Q: An arginine on a helix of the target, a phosphotransferase from Burkholderiaceae, offers both a positive charge and a long hydrocarbon stem. How does the starting nanobody meet it?

Target: MTNRMGLQGRGSARLTFTAAQFESEILLVSNDYTANAKNVMEVLRLSARAGTEVRIQAIGPDEVAAVKVIAALLTE

Starting nanobody: EVQLVESGGGLVQAGGSLRLSCVASGITSSSNKMAWYRQPPGNERDWVATIIGSLEVYADSVKGRFTVSRDNAKNTLYLQMNSLEPEDTATYYCWDIDYQIWGQGTLVTVSS

A model of the two together, with the target as the first chain:
């Protein structure tokens, strides 16, 4: 599980740009909302939700790399 | 007013090595989130490697051959490229994830 602190402000744009570089599908999953990490509007909506940990799910040929990078962006 | 300037590119034979540098100027601060991309001739820009803090993640096509590193005292990002192949021919760019800026690029040509 990862923290949402990196999504505020320009954080959503940074995450979305970075996610778009991976071939894998990438989802950010909270308790009651799932965002496509490659869709800035969905990521922004996730960032507006209060203090909930976010899980990263990636499926594809580069899924391990994608999870590592996206998780690092969310925690830093 | 942050600028990134890549250097170290050139012509090298297959099997050879090069080390690229990316010097950041205009700010020295906390961004530890940088990446290398490359654009082969006539193709789209591809991700190569990312460094965030101590985390290093590589594209499968370069894993084991390329190493990203950083010298924070010099505000310099490095890409050590070993066992180069003709498919590595590209303009290499550094990217600052926090500032969302590109360098101008440095051309690497790997001849067979």
């Amino acid at each position: 599980m990862t923290n949402r602190m990196g999504l505020q402000g320009r954080g959503s744009a940074r995450l979305t740009f970075t996610a778009a570089q991976f071939e894998s599908e990438i989802l950010l999953v909270s308790n009651d909302y799932t965002a496509n990490a490659k869709n800035v509007m969905e990521v922004l909506r996730l960032s507006a939700r209060a203090g909930t940990e976010v899980r990263i799910q990636a499926i594809g040929p580069d899924e391990v790399a994608a999870v590592k990078v996206i998780a690092a962006l969310l925690t830093e | 007013e942050v600028q990134l300037v890549e250097s170290g590119g050139g012509l090298v034979q297959a099997g050879g090595s090069l080390r690229l540098s990316c010097v950041a100027s205009g700010i020295t601060s906390s961004s530890n989130k940088m990446a290398w991309y490359r654009q082969p001739p006539g193709n789209e820009r591809d991700w190569v490697a990312t460094i965030i803090g101590s985390l290093e993640v590589y594209a499968d096509s370069v894993k084991g051959r390329f190493t990203v590193s950083r010298d924070n005292a010099k505000n310099t990002l490095y890409l050590q490229m070993n066992s180069l192949e003709p498919e590595d021919t590209a303009t290499y760019y550094c990217w600052d994830i926090d500032y969302q800026i590109w360098g101008q690029g440095t051309l690497v040509t790997v001849s067979s």

A: All structures and binding effects here are computed, so they are plausible estimates rather than measurements. Numbering is sequential along each chain, with no antibody scheme. That arginine, target R14, forms a salt bridge with binder D98 and touches binder I97 and Q100, all in CDR3. CDR2 covers the target helix from A65 to L73, while framework residues reach target F17, Q21 and F22.

Q: The first round is V57T. Binder V57, in CDR2, rests against target A65, K68 and V69. Which way does binding move?

A: Sharply downward, by prediction, with no reliable placement on the target. Threonine keeps valine's shape but swaps a methyl for a hydroxyl, which probably suits this nonpolar patch poorly.

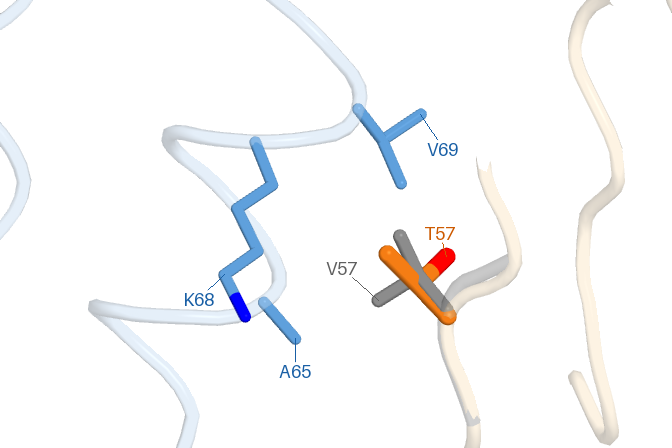
V57T laid onto the parent's pose, with the old side chain gray, the new one orange, and target A65, K68 and V69 blue. Only one of the repeated predictions is pictured each time, with dashes for its possible hydrogen bonds; the discussion ignores those that don't recur across predictions.

Q: Binder K33, in CDR1, touches target E76 and sits near R14, while binder Y99, in CDR3, has no steady contact. What happens with K33P and Y99Q?

A: Predicted binding improves, and this becomes the parent sequence, the base for further mutations. P33 meets target L73, and Q99 grazes target R10. Removing a positive charge beside R14 may help, though neither mutation is tested alone.

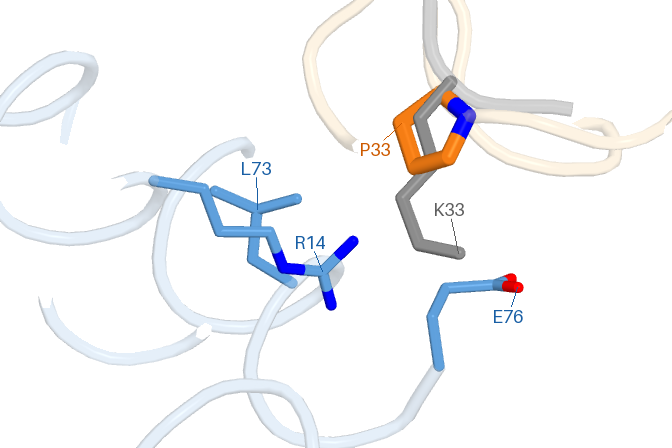
K33P with target R14, L73 and E76.

Q: How would you rate P33L, replacing that proline against target L73?

A: Very harmful, the prediction says. Leucine still reaches L73, but other contacts shift. Binder N32 gains a hydrogen bond to target E76, binder Q100 moves from target R14 to F17, and binder L55 and W102 lose target K68 and F17 respectively. The larger side chain may change how the nanobody sits.

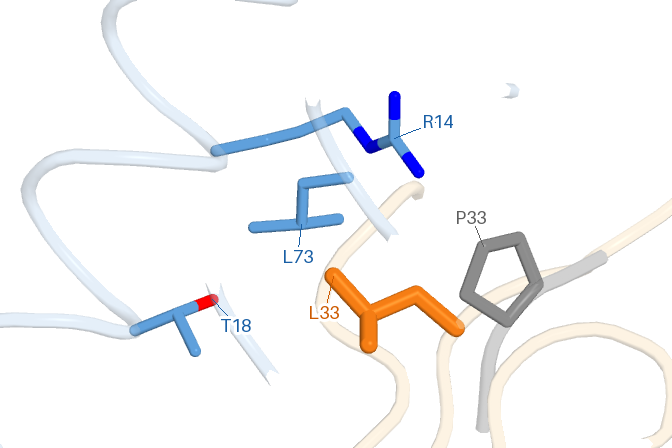
P33L with target R14, T18 and L73.

Q: In CDR2, binder T50 touches target V69, and binder L55 touches target K68. Where does T50H with L55V rank against the parent sequence?

A: Far below it in predicted binding. No dependable complex emerges, so contacts cannot explain the drop or assign it to either mutation.

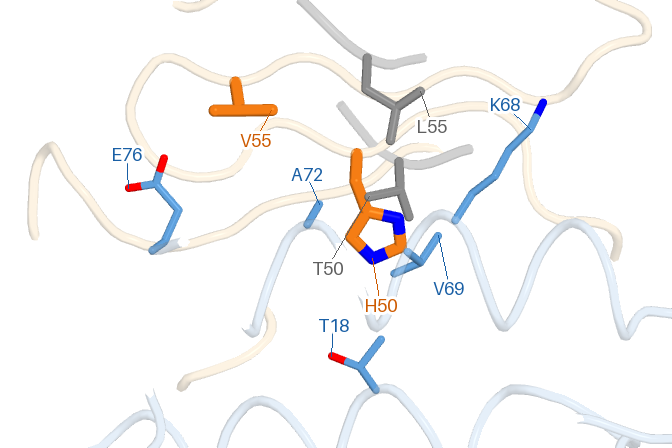
T50H and L55V with target T18, K68, V69, A72 and E76.

Q: Binder V57 now lies against target A65 and V69. How does V57D stack up?

A: Far behind in the prediction, with its position on the target uncertain. Burying a carboxylate against nonpolar side chains is costly, so this and V57T both suggest a need for a hydrophobic residue.

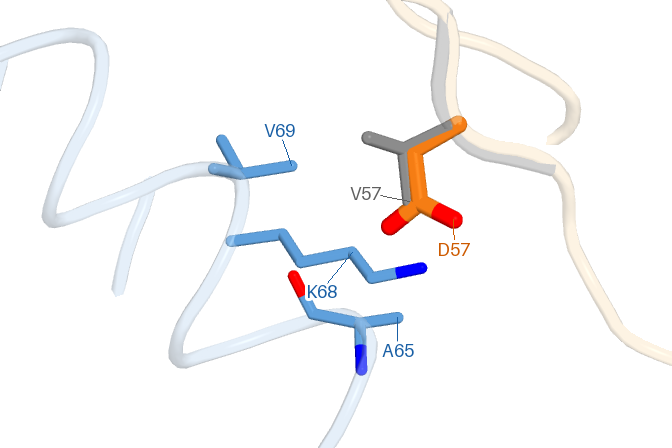
V57D laid onto the parent's pose, with target A65, K68 and V69.

Q: Binder L55 leans on target K68, while binder Y58, also in CDR2, has no steady partner. Does L55V with Y58F move binding either way?

A: No clear shift is predicted, so the parent sequence stays. V55 touches target A72 instead, and F58 still lacks a lasting contact. One small nonpolar contact may simply replace another.

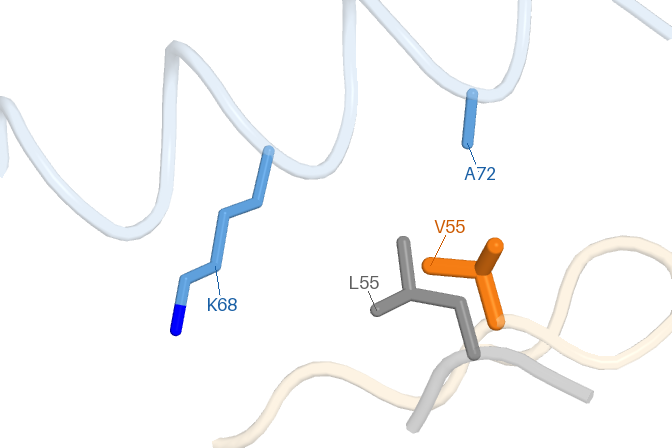
L55V with target K68 and A72.

Q: What happens with I52H and V57A? Binder I52, in CDR2, covers target A72 and L73, and binder V57 covers target A65 and V69.

A: Modelled binding gets much weaker, with no convincing bound arrangement. Histidine adds polarity and alanine removes bulk, so either could spoil the hydrophobic fit along this helix.

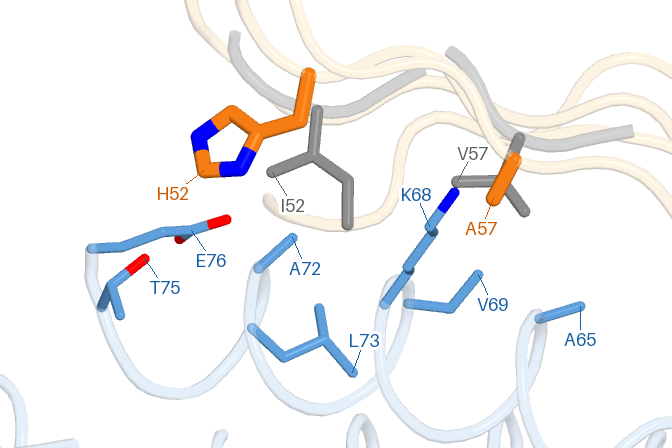
I52H and V57A with target A65, K68, V69, A72, L73, T75 and E76.

Q: How do you rate T50P with I52G, where the binder touches target V69 and the A72 and L73 pair, respectively?

A: Most likely very harmful, and the predicted placement is unreliable. Proline may distort the strand, while glycine removes a hydrophobic side chain altogether. Their effects cannot be separated.

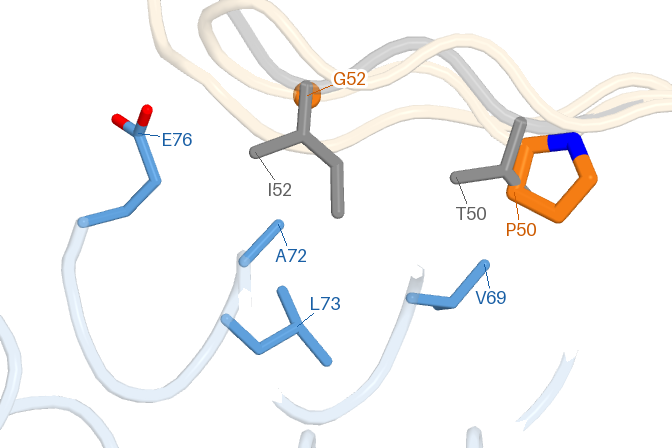
I52G and T50P laid onto the parent's pose, with target V69, A72, L73 and E76.

Q: Binder I97 nestles against target R14 and L73. Where does I97N rank?

A: Far below the parent sequence in computed binding, without a well-defined complex. Isoleucine probably bridges the arginine's stem and the leucine in a way that a polar amide cannot.

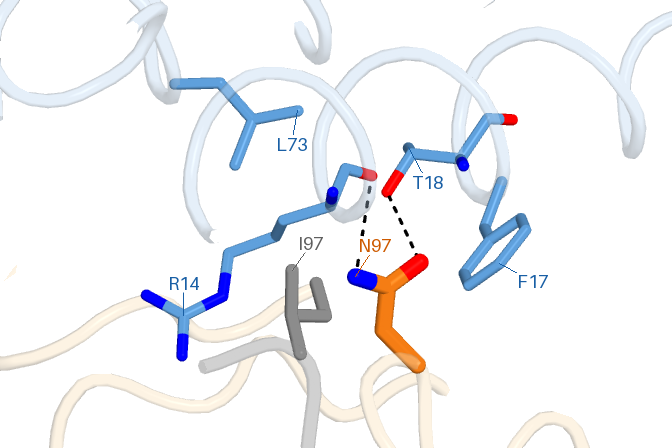
I97N with target R14, F17, T18 and L73.

Q: How does L55M compare, changing the binder leucine beside target K68?

A: It is predicted to fall far behind, and its docking is uncertain. Methionine is also hydrophobic, so its length or flexibility may be the trouble, but there are no trustworthy contacts to confirm that.

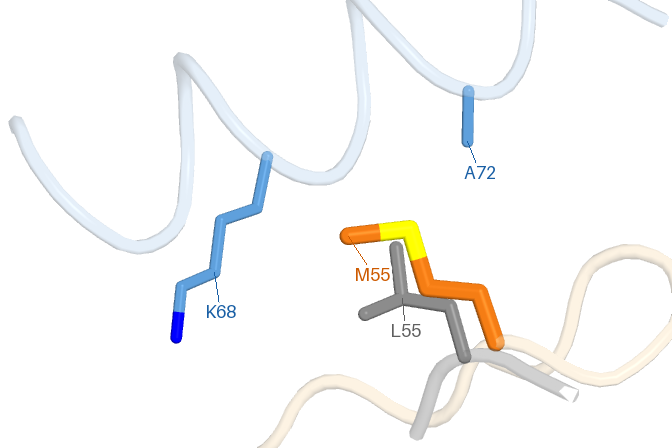
L55M with target K68 and A72.

Q: Binder Q100 lies along target R14. In which direction does Q100L take binding?

A: Upward, by prediction, and the mutation joins the parent sequence. L100 keeps the R14 contact and adds target A13. Leucine plausibly matches the alanine's methyl and the arginine's stem better than glutamine does.

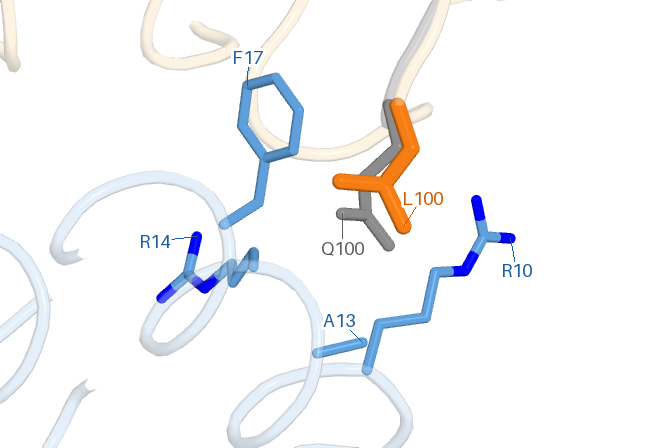
Q100L with target R10, A13, R14 and F17.

Q: What if we go with I97Y and L100V? Binder I97 touches target R14 and L73, and binder L100 touches target A13 and R14.

A: Binding is expected to weaken greatly, and no clear binding mode appears. Tyrosine might crowd the site, or valine might fall short of it.

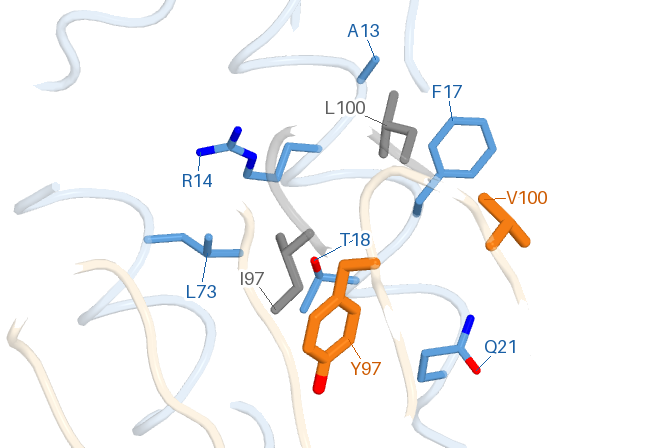
I97Y and L100V with target A13, R14, F17, T18, Q21 and L73.

Q: Binder P33 now contacts target L73 and E76, with binder L100 still on target A13 and R14. What is your rating of P33V with L100Y?

A: Strongly harmful in the prediction, which cannot place the nanobody securely. Losing proline's compact ring may matter, consistent with P33L, but the bulky tyrosine could equally be responsible.

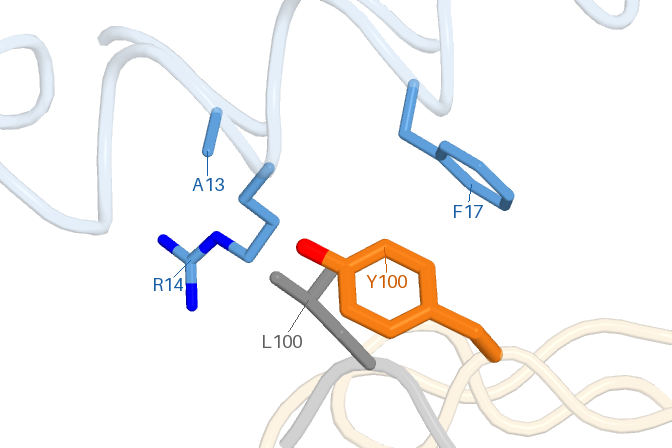
L100Y with target A13, R14 and F17.

Q: Binder T50 rests on target V69, and binder L55 now only brushes target K68 and A72. How does T50H with L55V stack up against the current parent sequence?

A: Ahead of it in predicted binding, so both are carried forward. H50 keeps target V69, and V55 settles on target A72. Binder I52 adds target V69 and E76, the backbone of binder G53 hydrogen bonds to E76, and binder D98 is no longer near that like charge. CDR2 seems to seat more closely.

The same pair fares very badly in round four, where the parent differs only in lacking Q100L. Its effect apparently depends on the background, though the contacts do not show why.

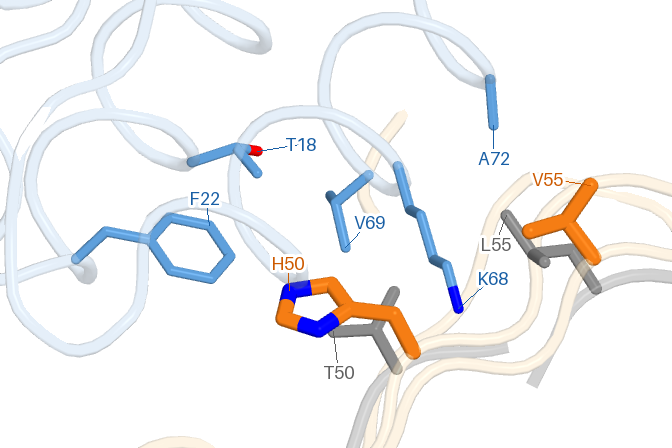
T50H and L55V with target T18, F22, K68, V69 and A72.

Q: Binder G53 has that backbone bond to target E76, and binder I97 sits on target R14 and L73. Which way does binding go with G53H and I97A?

A: Steeply downward, as modelled, leaving no credible pose. A side chain at 53 could disturb the loop, and alanine at 97 could leave a cavity. Either might suffice.

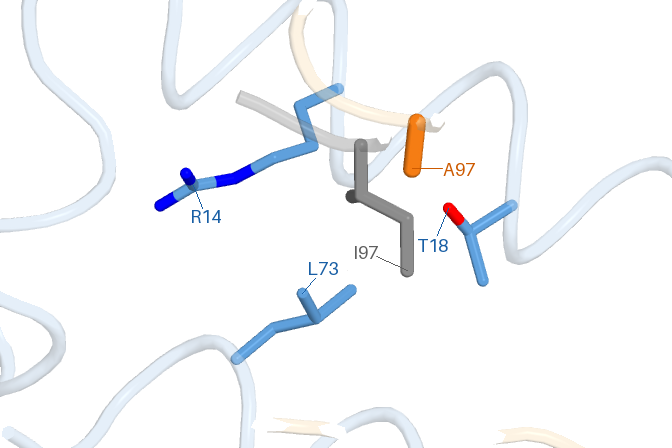
I97A with target R14, T18 and L73.

Q: What happens with G53N and V55Q, changing the binder's glycine bonded to target E76 and its valine on target A72?

A: Predicted binding becomes much weaker, and the complex is unresolved. The loop may need glycine's backbone freedom, or glutamine may be too long and polar beside A72.

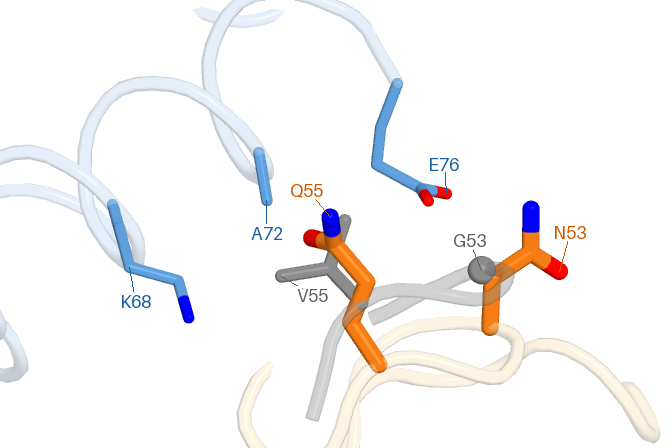
G53N and V55Q with target K68, A72 and E76.

Q: How would you rate V55A with I97L? The binder's valine meets target A72, and its isoleucine meets target R14 and L73.

A: Very harmful, by prediction, with no settled orientation. Both positions stay nonpolar, which suggests that size or branching matters at one or both.

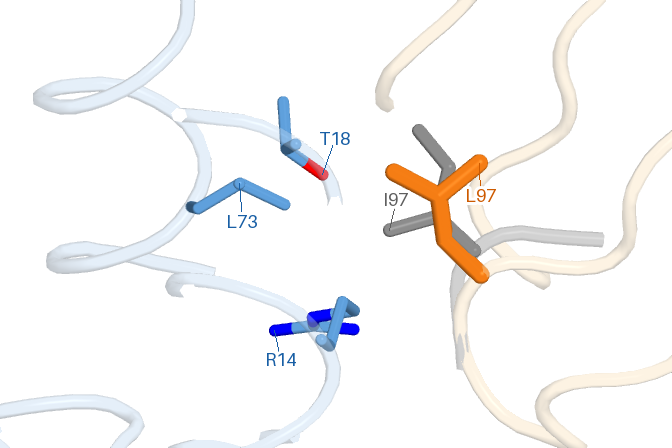
I97L with target R14, T18 and L73.

Q: Binder D98 makes the salt bridge to target R14. Where does D98E rank?

A: About level with the parent sequence in computed binding, so D98 stays. Glutamate keeps the bridge and adds a backbone hydrogen bond with target R10, to no evident benefit. The shared negative charge may matter more than length.

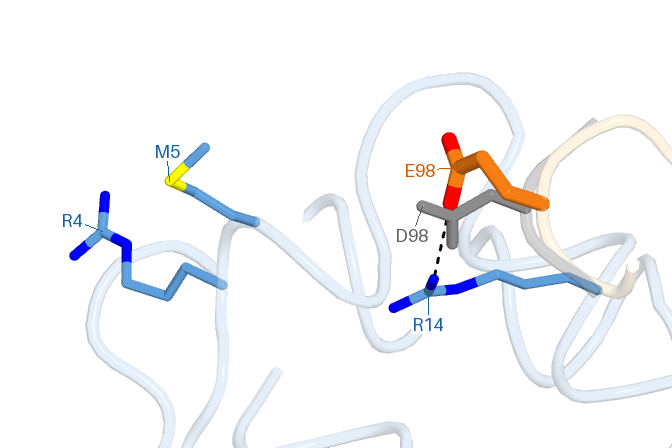
D98E with target R4, M5 and R14.

Q: How does I97D compare, replacing the binder isoleucine against target R14 and L73?

A: It is predicted to fall behind, so I97 stays. D97 keeps both contacts and hydrogen bonds to target T18, while binder W47 trades target Q21 for V69. However, binder G53 and Q99 lose their hydrogen bonds to target E76 and R10 respectively. The new bond and the nearby arginine may partly offset the lost hydrophobic surface, which could explain a milder drop than with I97N.

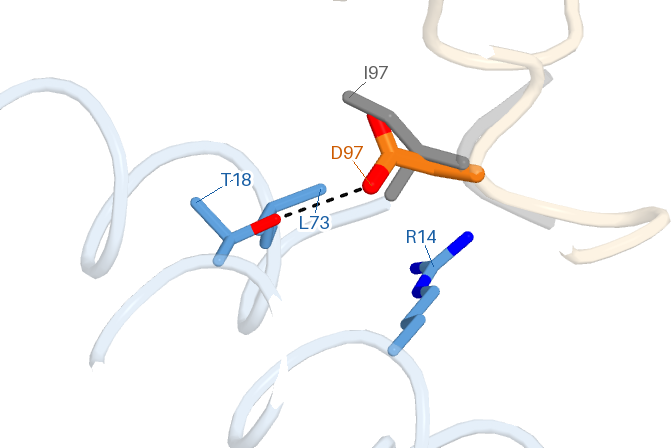
I97D with target R14, T18 and L73.

Q: Which design comes out best overall?

A: The one carrying K33P, T50H, L55V, Y99Q and Q100L. It is predicted to bind far better than the starting nanobody, and its interface is modelled with confidence.

Final sequence: EVQLVESGGGLVQAGGSLRLSCVASGITSSSNPMAWYRQPPGNERDWVAHIIGSVEVYADSVKGRFTVSRDNAKNTLYLQMNSLEPEDTATYYCWDIDQLIWGQGTLVTVSS

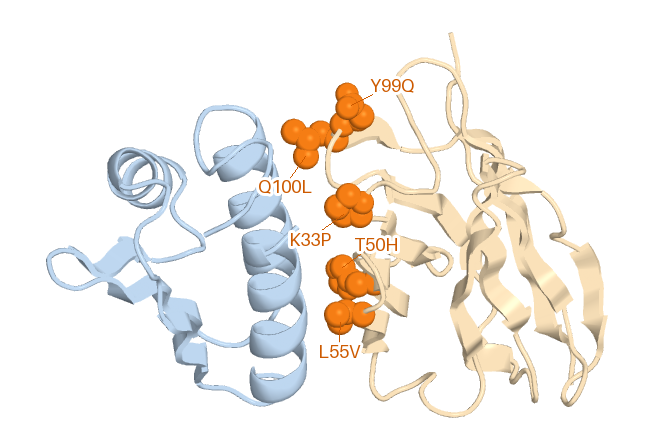
The final complex, with the target pale blue, the binder pale orange, and side chains that differ from the start as orange spheres.

Q: What does this target want from a binder?

A: The predictions favor well-fitted hydrophobic side chains with a few polar links. Around target R14, that means binder I97 and L100, an acid at 98, and Q99 bonding to target R10. Along the target helix from A65 to L73, they favor binder P33, I52 and V57, plus H50 with V55 when L100 is present, and the G53 backbone bonding to target E76. Binder Y37, W47, W95 and W102 provide aromatic cover for target F17, Q21 and F22, though no round tests them.

The predictions disfavor polar or charged residues at binder positions 57 and 97, leucine at 33 and methionine at 55. Replacing binder I52 or G53, or putting valine or tyrosine at 100, also looks risky, but that evidence comes only from paired mutations.